The target is a CoA-binding domain-containing protein.

Target sequence: MYMNDIDNNSDDELKRIYSLKNIAVVGMSPTEGKPSNYVPKYLIERGYNIIPVNPIYEEILGNKSYPKVSDIPYHVDIVDIFRKSEDVLPVVQDAILKNGIKVIWMQLGIHNKEAKEIAEKKDIGVIYNRCILKEHQRLF

Starting minibinder sequence: RPLTEEEKKDIAYDYLFGGVTFDQLVRRLKREAPPDDREEIIRRVIELLKMFGVEGIDEEKMLAAVR

Folding the sequences together gives this model.
Amino acid sequence: MYMNDIDNNSDDELKRIYSLKNIAVVGMSPTEGKPSNYVPKYLIERGYNIIPVNPIYEEILGNKSYPKVSDIPYHVDIVDIFRKSEDVLPVVQDAILKNGIKVIWMQLGIHNKEAKEIAEKKDIGVIYNRCILKEHQRLF
Amino acid sequence: RPLTEEEKKDIAYDYLFGGVTFDQLVRRLKREAPPDDREEIIRRVIELLKMFGVEGIDEEKMLAAVR
Repeated sequence: MYMNDIDNNSDDELKRIYSLKNIAVVGMSPTEGKPSNYVPKYLIERGYNIIPVNPIYEEILGNKSYPKVSDIPYHVDIVDIFRKSEDVLPVVQDAILKNGIKVIWMQLGIHNKEAKEIAEKKDIGVIYNRCILKEHQRLF
Repeated sequence: RPLTEEEKKDIAYDYLFGGVTFDQLVRRLKREAPPDDREEIIRRVIELLKMFGVEGIDEEKMLAAVR
């Protein structure tokens, strides 16, 4: 049911998504001031289990960083993506190798139609061009 | 002066994950980094692009751009 970037998710559905606690953050950064830093920091403060995915760093905000989502040895509910739109497809192709992913979340300014389509064929919810922090603040 | 490891990683991050274009990366490297560090960062970027599955990388052109 994800036809538009604005109308795809009701507030009730978003609230159900926020009950999921295990979030892989692709493109997470240790550098203060970047959205890819302060967004996952906000989620950590709200009790979410944040798993950094970035091959540049071994650890971010005290958490082990993995090169790819499929390298994570435990359950992931949500894949939150800070990558250029043209680079999203390989991320999602890798992510769907894990069983149990419920949501692919592409941050503000990020949309990849092909990645959205492969996720949706696997019945994975897709959110794009929205900030996971901003939507959380709006609802809670 | 030689860049710290933290500076090299942040420069690579800004190109690979941030909104920095290749031209902007090159200008920053020429302004801020000695030649050995420029080449090291470009080689790291190339390796990571290959790891990400990016096709059509012209390695010699990328390296030449920072010399």

All structures and binding effects described here are computed predictions, not measurements.

## Trial 1: L16V and G18A

L16V shortens a helix 1 leucine that grazes target Ile56, Arg83, Lys84 and Asp87, while G18A replaces a loop glycine lying near target Lys84. Taken as a whole, this variant may well be expected to bind less tightly than the starting design, which is retained. Its placement on the target is uncertain, and the effects of the two changes cannot be separated.

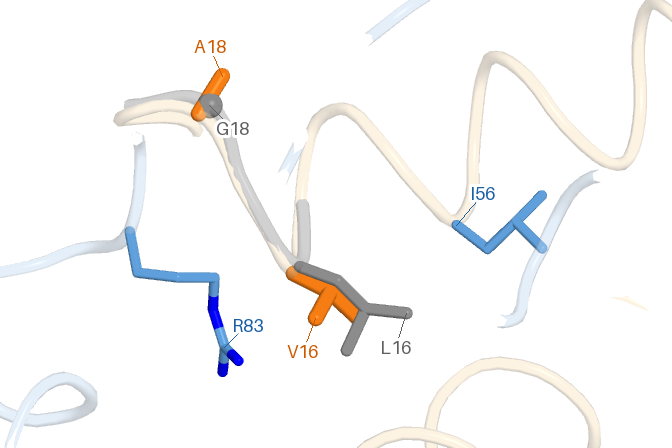
L16V and G18A overlaid on the earlier pose near target Ile56 and Arg83, with old side chains gray, new ones orange and target residues blue. Throughout, dashed lines are the polar contacts of just the one model drawn; some don't hold up in repeat predictions, and the text doesn't count them.

## Trial 2: A12L

A12L enlarges a helix 1 alanine that only just reaches target Ile56. Under A12L, the predicted affinity moves upward, and the change is carried forward. Binder Leu12 now rests against target Ile56, probably burying nonpolar surface that a methyl group leaves exposed.

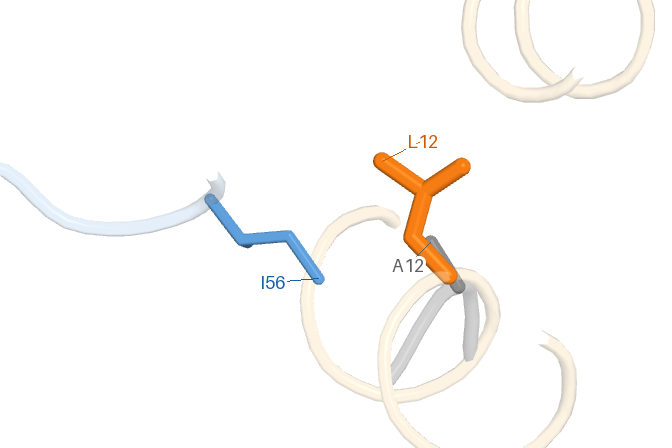
A12L beside target Ile56.

## Trial 3: Y13M

Y13M replaces a helix 1 tyrosine that lies against target Gly27, Ser29, Lys34 and Ile56 and hydrogen-bonds to the target's Ser36 and Gly27 backbone. If the binder takes on Y13M, its modelled engagement is impaired, so tyrosine stays. No reliable bound structure emerges. Methionine is a poor hydrogen-bonding partner, which may leave this polar patch unsatisfied.

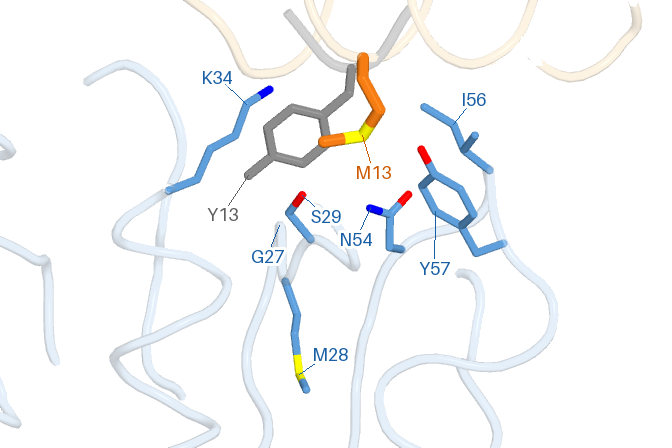
Y13M among target Gly27, Ser29, Lys34 and Ile56.

## Trial 4: L16I

L16I shifts the branch point of binder Leu16, which lightly contacts target Ile56, Arg83 and Asp87. The binder with L16I is a stronger predicted hit than the best design so far and takes its place. Binder Ile16 only skims target Arg83, Lys84 and Asp87, but binder Leu48 gains packing against target Ile56. The benefit may therefore be indirect, arising from how the helices settle on the target.

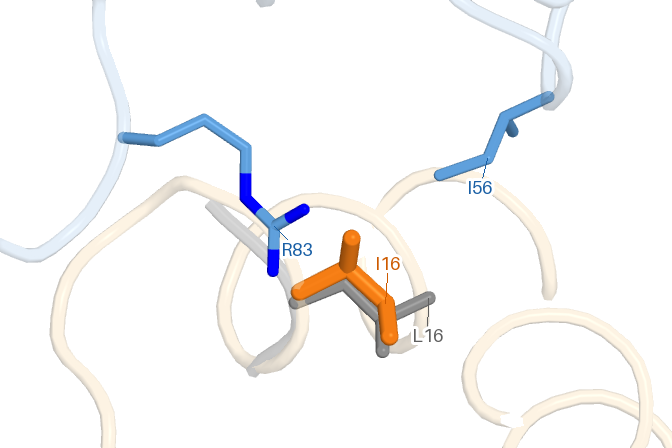
L16I near target Ile56 and Arg83.

## Trial 5: Y13V and I16Y

Y13V removes the tyrosine hydrogen-bonded to target Gly27 and Ser36, and I16Y puts a ring where isoleucine brushes target Arg83, Lys84 and Asp87. When both are made, computed binding goes down sharply, and neither is kept. The variant cannot be placed with confidence. Lost hydrogen bonds at binder position 13, crowding at 16, or both could be responsible.

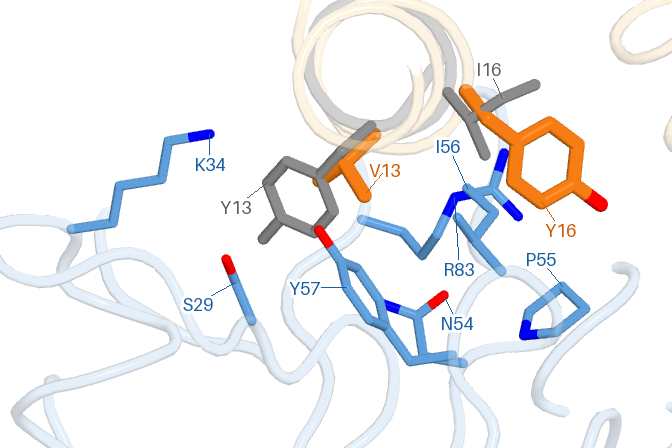
Y13V and I16Y with target Ser29, Lys34, Ile56 and Arg83.

## Trial 6: L48N

L48N substitutes an amide for the helix 3 leucine resting on target Pro55 and Ile56. Taken alone, L48N is predicted to make binding far weaker than in the best design so far, and it is dropped. The bound arrangement is unresolved, but a polar side chain is plausibly a poor cover for these nonpolar target residues.

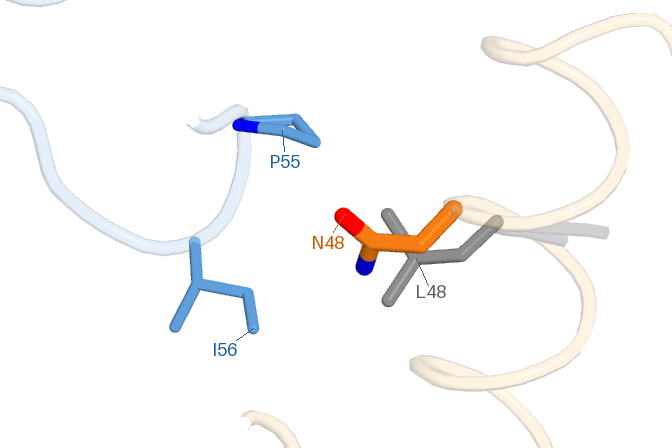
L48N beside target Pro55 and Ile56.

## Trial 7: D14E

D14E lengthens a helix 1 aspartate that forms a salt bridge with target Lys34. Under D14E, the computed affinity hardly moves, and aspartate is retained. Glutamate keeps the salt bridge, although a backbone hydrogen bond between binder Tyr15 and target Lys84 disappears. The flexible lysine can apparently pair with an acid of either length.

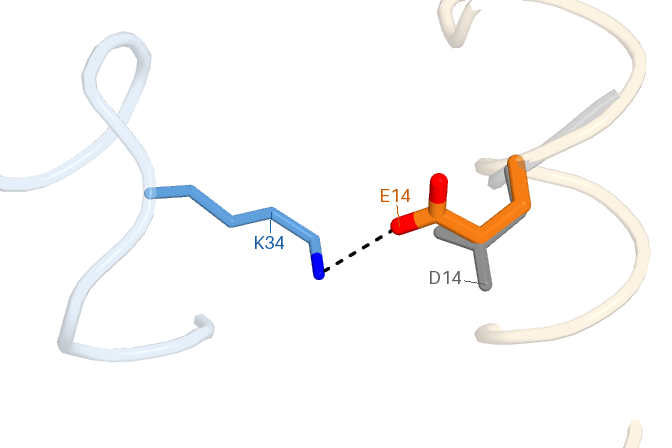
D14E beside target Lys34.

## Trial 8: K9M

K9M removes the charge from a helix 1 lysine lying along target Ile56 and Tyr57. If the binder takes on K9M, its engagement is expected to be severely impaired, so lysine stays. No dependable pose results. Methionine could supply similar packing, so the original contacts do not explain the loss.

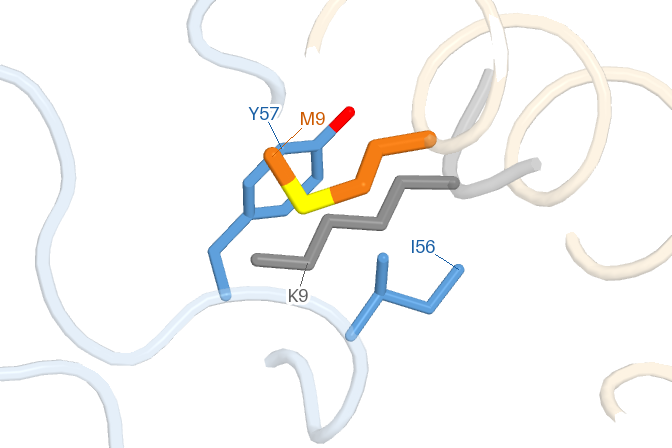
K9M next to target Ile56 and Tyr57.

## Trial 9: D10R

D10R reverses the charge of a helix 1 aspartate that, in the best design so far, sits just within reach of target Thr31 and Tyr57. The binder with D10R is a much weaker predicted hit and is set aside. Its position on the target is poorly defined. Repulsion is a possible cause, since binder Asp10 pairs with the positive target Lys34 in the starting design.

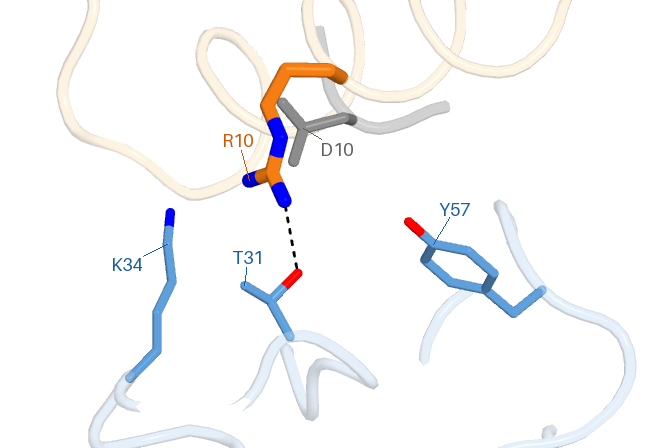
D10R near target Thr31, Lys34 and Tyr57.

## Trial 10: K9Y

K9Y places an aromatic ring where binder Lys9 meets target Ile56 and Tyr57. With this change, predicted binding goes down steeply, and lysine is again retained. The modelled complex is too uncertain to interpret. As both methionine and tyrosine fare badly, lysine's charge may matter in a way its packing does not reveal.

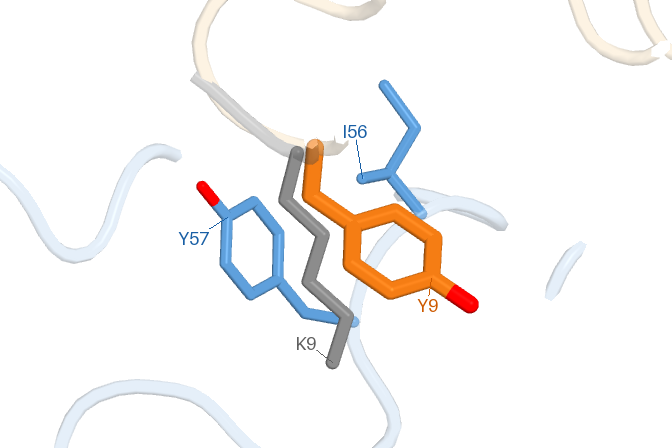
K9Y overlaid on the earlier pose beside target Ile56 and Tyr57.

## Trial 11: I16Q

I16Q puts a polar residue in place of binder Ile16, which has only glancing contact with target Arg83, Lys84 and Asp87. The I16Q variant is expected to bind much less tightly than the best design so far and is discarded. It has no well-defined binding mode. Isoleucine's sparse contacts do not account for so large an effect, though its compact nonpolar shape may help seat helix 1.

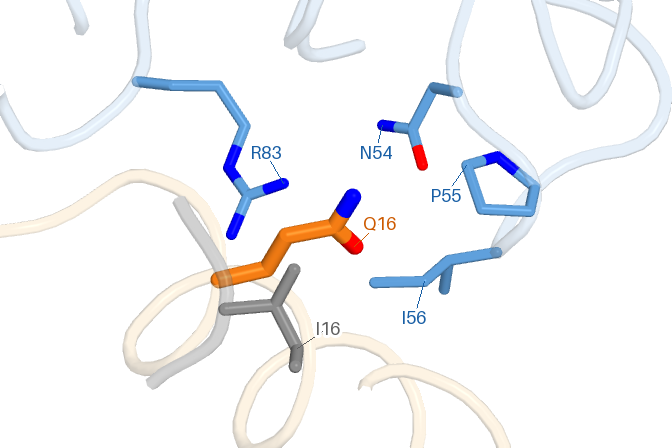
I16Q overlaid on the earlier pose near target Asn54, Pro55, Ile56 and Arg83.

## Trial 12: Y13D

Y13D puts a short acid in place of binder Tyr13, which contacts target Gly27, Ser29 and Lys34 and hydrogen-bonds to the target's Gly27 backbone and Ser36. Under Y13D, the modelled affinity moves upward, and the variant becomes the best design so far. Binder Asp13 hydrogen-bonds to target Ser29 and Asn54, forms a salt bridge with target Lys34 and lies against target Tyr57. This new polar network apparently outweighs the loss of the ring and its hydrogen bonds.

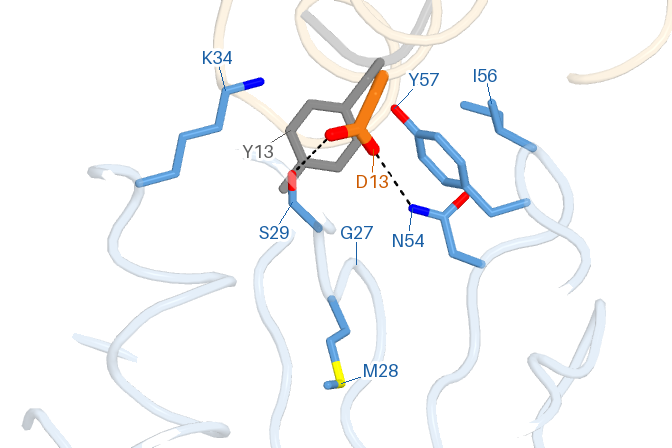
Y13D among target Gly27, Ser29, Lys34, Asn54 and Tyr57.

## Trial 13: L12R

L12R introduces a long, charged side chain where binder Leu12 covers target Ile56. If the binder takes on L12R, its predicted engagement is greatly impaired, and leucine is kept. No trustworthy complex is obtained. Arginine's charged group is costly to bury and probably suits this nonpolar contact poorly.

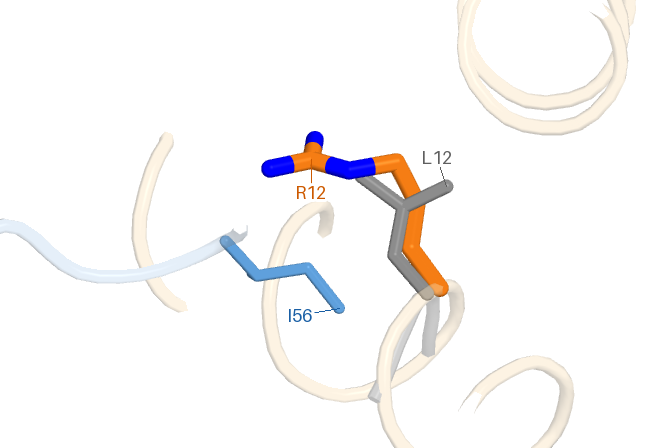
L12R overlaid on the earlier pose beside target Ile56.

## Trial 14: L12A and F17V

L12A trims the leucine resting on target Ile56, and F17V shrinks a helix 1 phenylalanine nestled among target Gly27, Asn54, Pro55, Ile56 and Arg83. The binder with both is a far weaker predicted hit than the best design so far, so neither is adopted. Binder Ala12 scarcely reaches target Ile56, and binder Val17 packs only against target Gly27 and Phe82. Binder Ile16 gains contact with target Arg83, but this seems insufficient to replace the packing lost across the two sites.

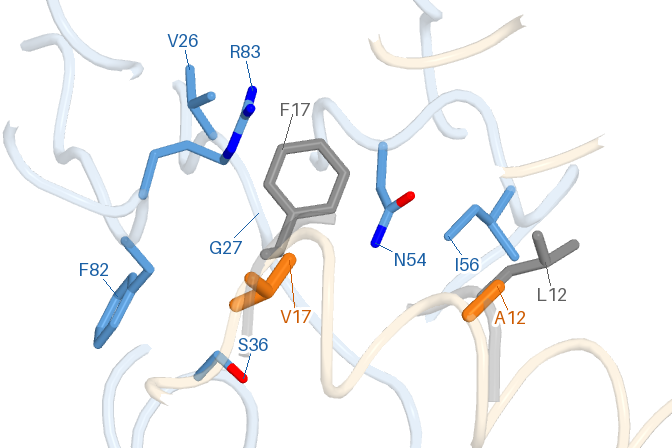
L12A and F17V with target Gly27, Asn54, Ile56, Phe82 and Arg83.

## Trial 15: L48W and F52W

L48W and F52W enlarge two helix 3 residues: the leucine touching target Pro55 and Ile56, and the phenylalanine touching target Pro55 and Arg83. When both are made, computed binding goes down markedly, and the pair is dropped. Binder Trp48 keeps the leucine's partners, but binder Trp52 moves to target Lys68 and Val91, and binder Leu12 loses its packing with target Ile56. The combined bulk may shift the binder from its seat.

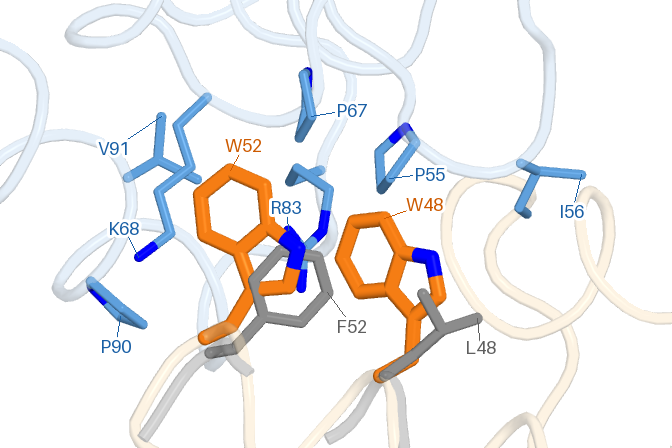
L48W and F52W with target Pro55, Ile56, Lys68, Arg83 and Val91.

## Trial 16: L49Q and F52M

L49Q replaces a helix 3 leucine that grazes target Arg83, and F52M exchanges the ring against target Pro55 and Arg83 for a flexible chain. Taken together, the changes are predicted to give tighter binding than the best design so far, and both are carried forward. Binder Gln49 hydrogen-bonds to target Arg83, binder Met52 lies against that same arginine, and binder Met51 gains contact with target Lys68. An amide and a pliable nonpolar chain plausibly complement arginine's polar head and aliphatic stem, though neither change is tested alone.

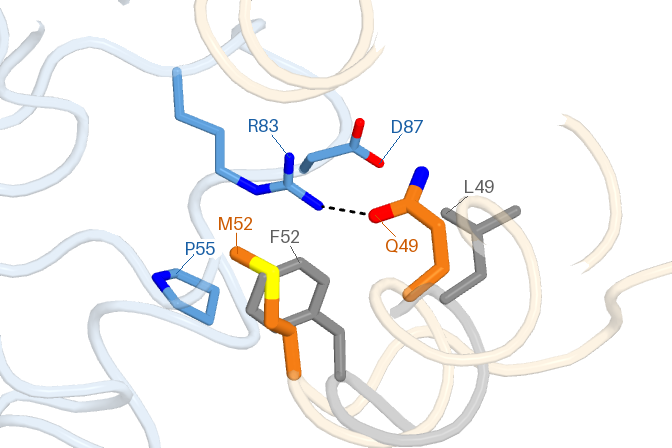
L49Q and F52M near target Pro55, Arg83 and Asp87.

## Trial 17: D14T and F17Y

D14T neutralizes an aspartate paired with target Lys34, and F17Y adds a hydroxyl to the ring among target Gly27, Asn54, Pro55, Ile56 and Arg83. Under these changes, the predicted affinity moves far downward, and neither is kept. Binder Thr14 hydrogen-bonds to target Lys34, and binder Tyr17 keeps the ring's partners. However, binder Gln49 and Met52 release target Arg83, the methionine moving to target Pro55, and binder Met51 leaves target Lys68. The lost salt bridge, the cost of accommodating a hydroxyl, or both may be responsible.

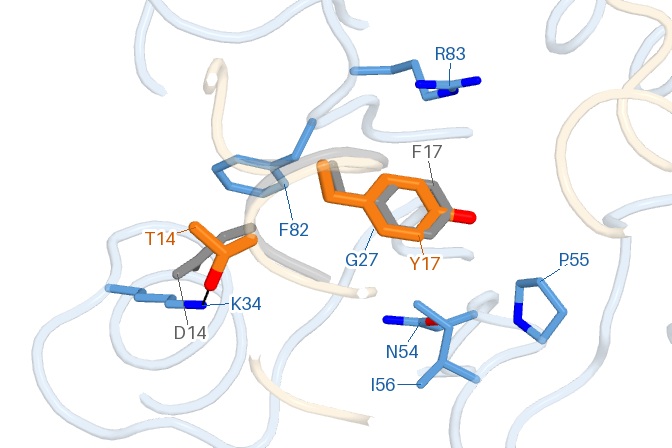
D14T and F17Y with target Gly27, Lys34, Asn54, Pro55, Ile56 and Arg83.

## Trial 18: D13H

D13H replaces the aspartate that engages target Ser29, Lys34, Asn54 and Tyr57. If the binder takes on D13H, its modelled engagement is heavily impaired, so aspartate stays. Binder His13 touches target Ser29 and hydrogen-bonds to target Asn54, but makes no salt bridge. Binder Gln49 and Met51 also lose their respective contacts with target Arg83 and Lys68. A larger, mostly neutral ring probably cannot sustain the carboxylate's network.

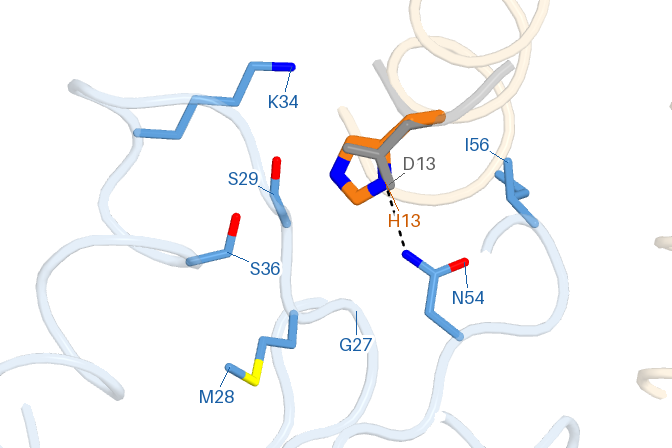
D13H among target Ser29, Lys34 and Asn54.

## Trial 19: G53P

G53P stiffens a binder loop at a glycine that lightly touches target Pro90. The binder with G53P is a much weaker predicted hit than the best design so far, and glycine is retained. The new proline still only skims target Pro90, while binder Gln49 loses its hydrogen bond to target Arg83 and binder Met51 loses its packing with target Pro55 and Lys68. Proline's restricted backbone may distort the neighboring end of helix 3.

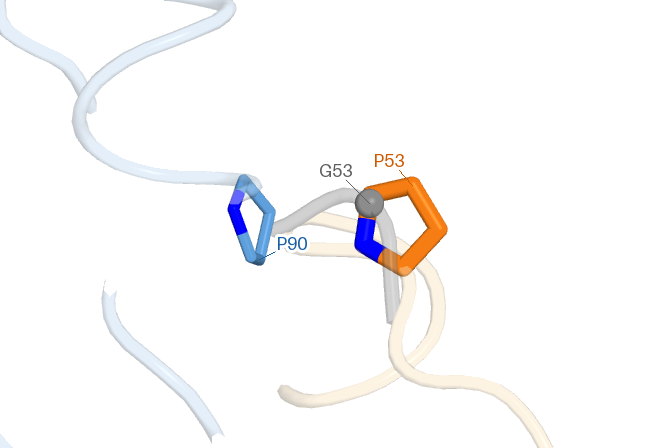
G53P near target Pro90.

## Final design

The best design overall carries A12L, Y13D, L16I, L49Q and F52M. It is predicted to bind far better than the starting design, and its interface is modelled with confidence.

Final sequence: RPLTEEEKKDILDDYIFGGVTFDQLVRRLKREAPPDDREEIIRRVIELQKMMGVEGIDEEKMLAAVR

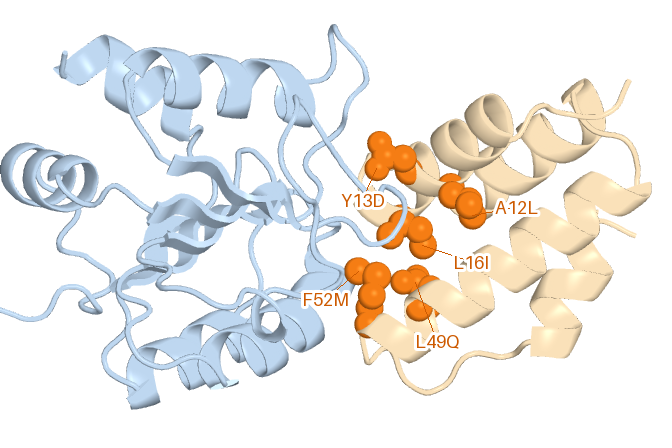
The final complex, with the target pale blue, the binder pale orange and side chains that differ from the start as orange spheres.

## What the predictions favor

The predictions favor nonpolar cover for target Pro55 and Ile56, supplied by binder Leu12, Ile16, Phe17 and Leu48. Around target Lys34 they favor acids at binder positions 10, 13 and 14. Aspartate is the best residue tried at 13, where it also hydrogen-bonds to target Ser29 and Asn54, while either acid serves at 14. Beside target Arg83, they favor binder Gln49 and Met52 as a pair. Binder Lys9 and Gly53 are best left in place.

The predictions disfavor polar or charged residues at binder positions 12, 16 and 48, arginine at 10, methionine or histidine at 13, neutral replacements at 9 and proline at 53. Valine or tyrosine at 17, threonine at 14 and tryptophan at 48 and 52 also warrant caution, although each appears only alongside another change.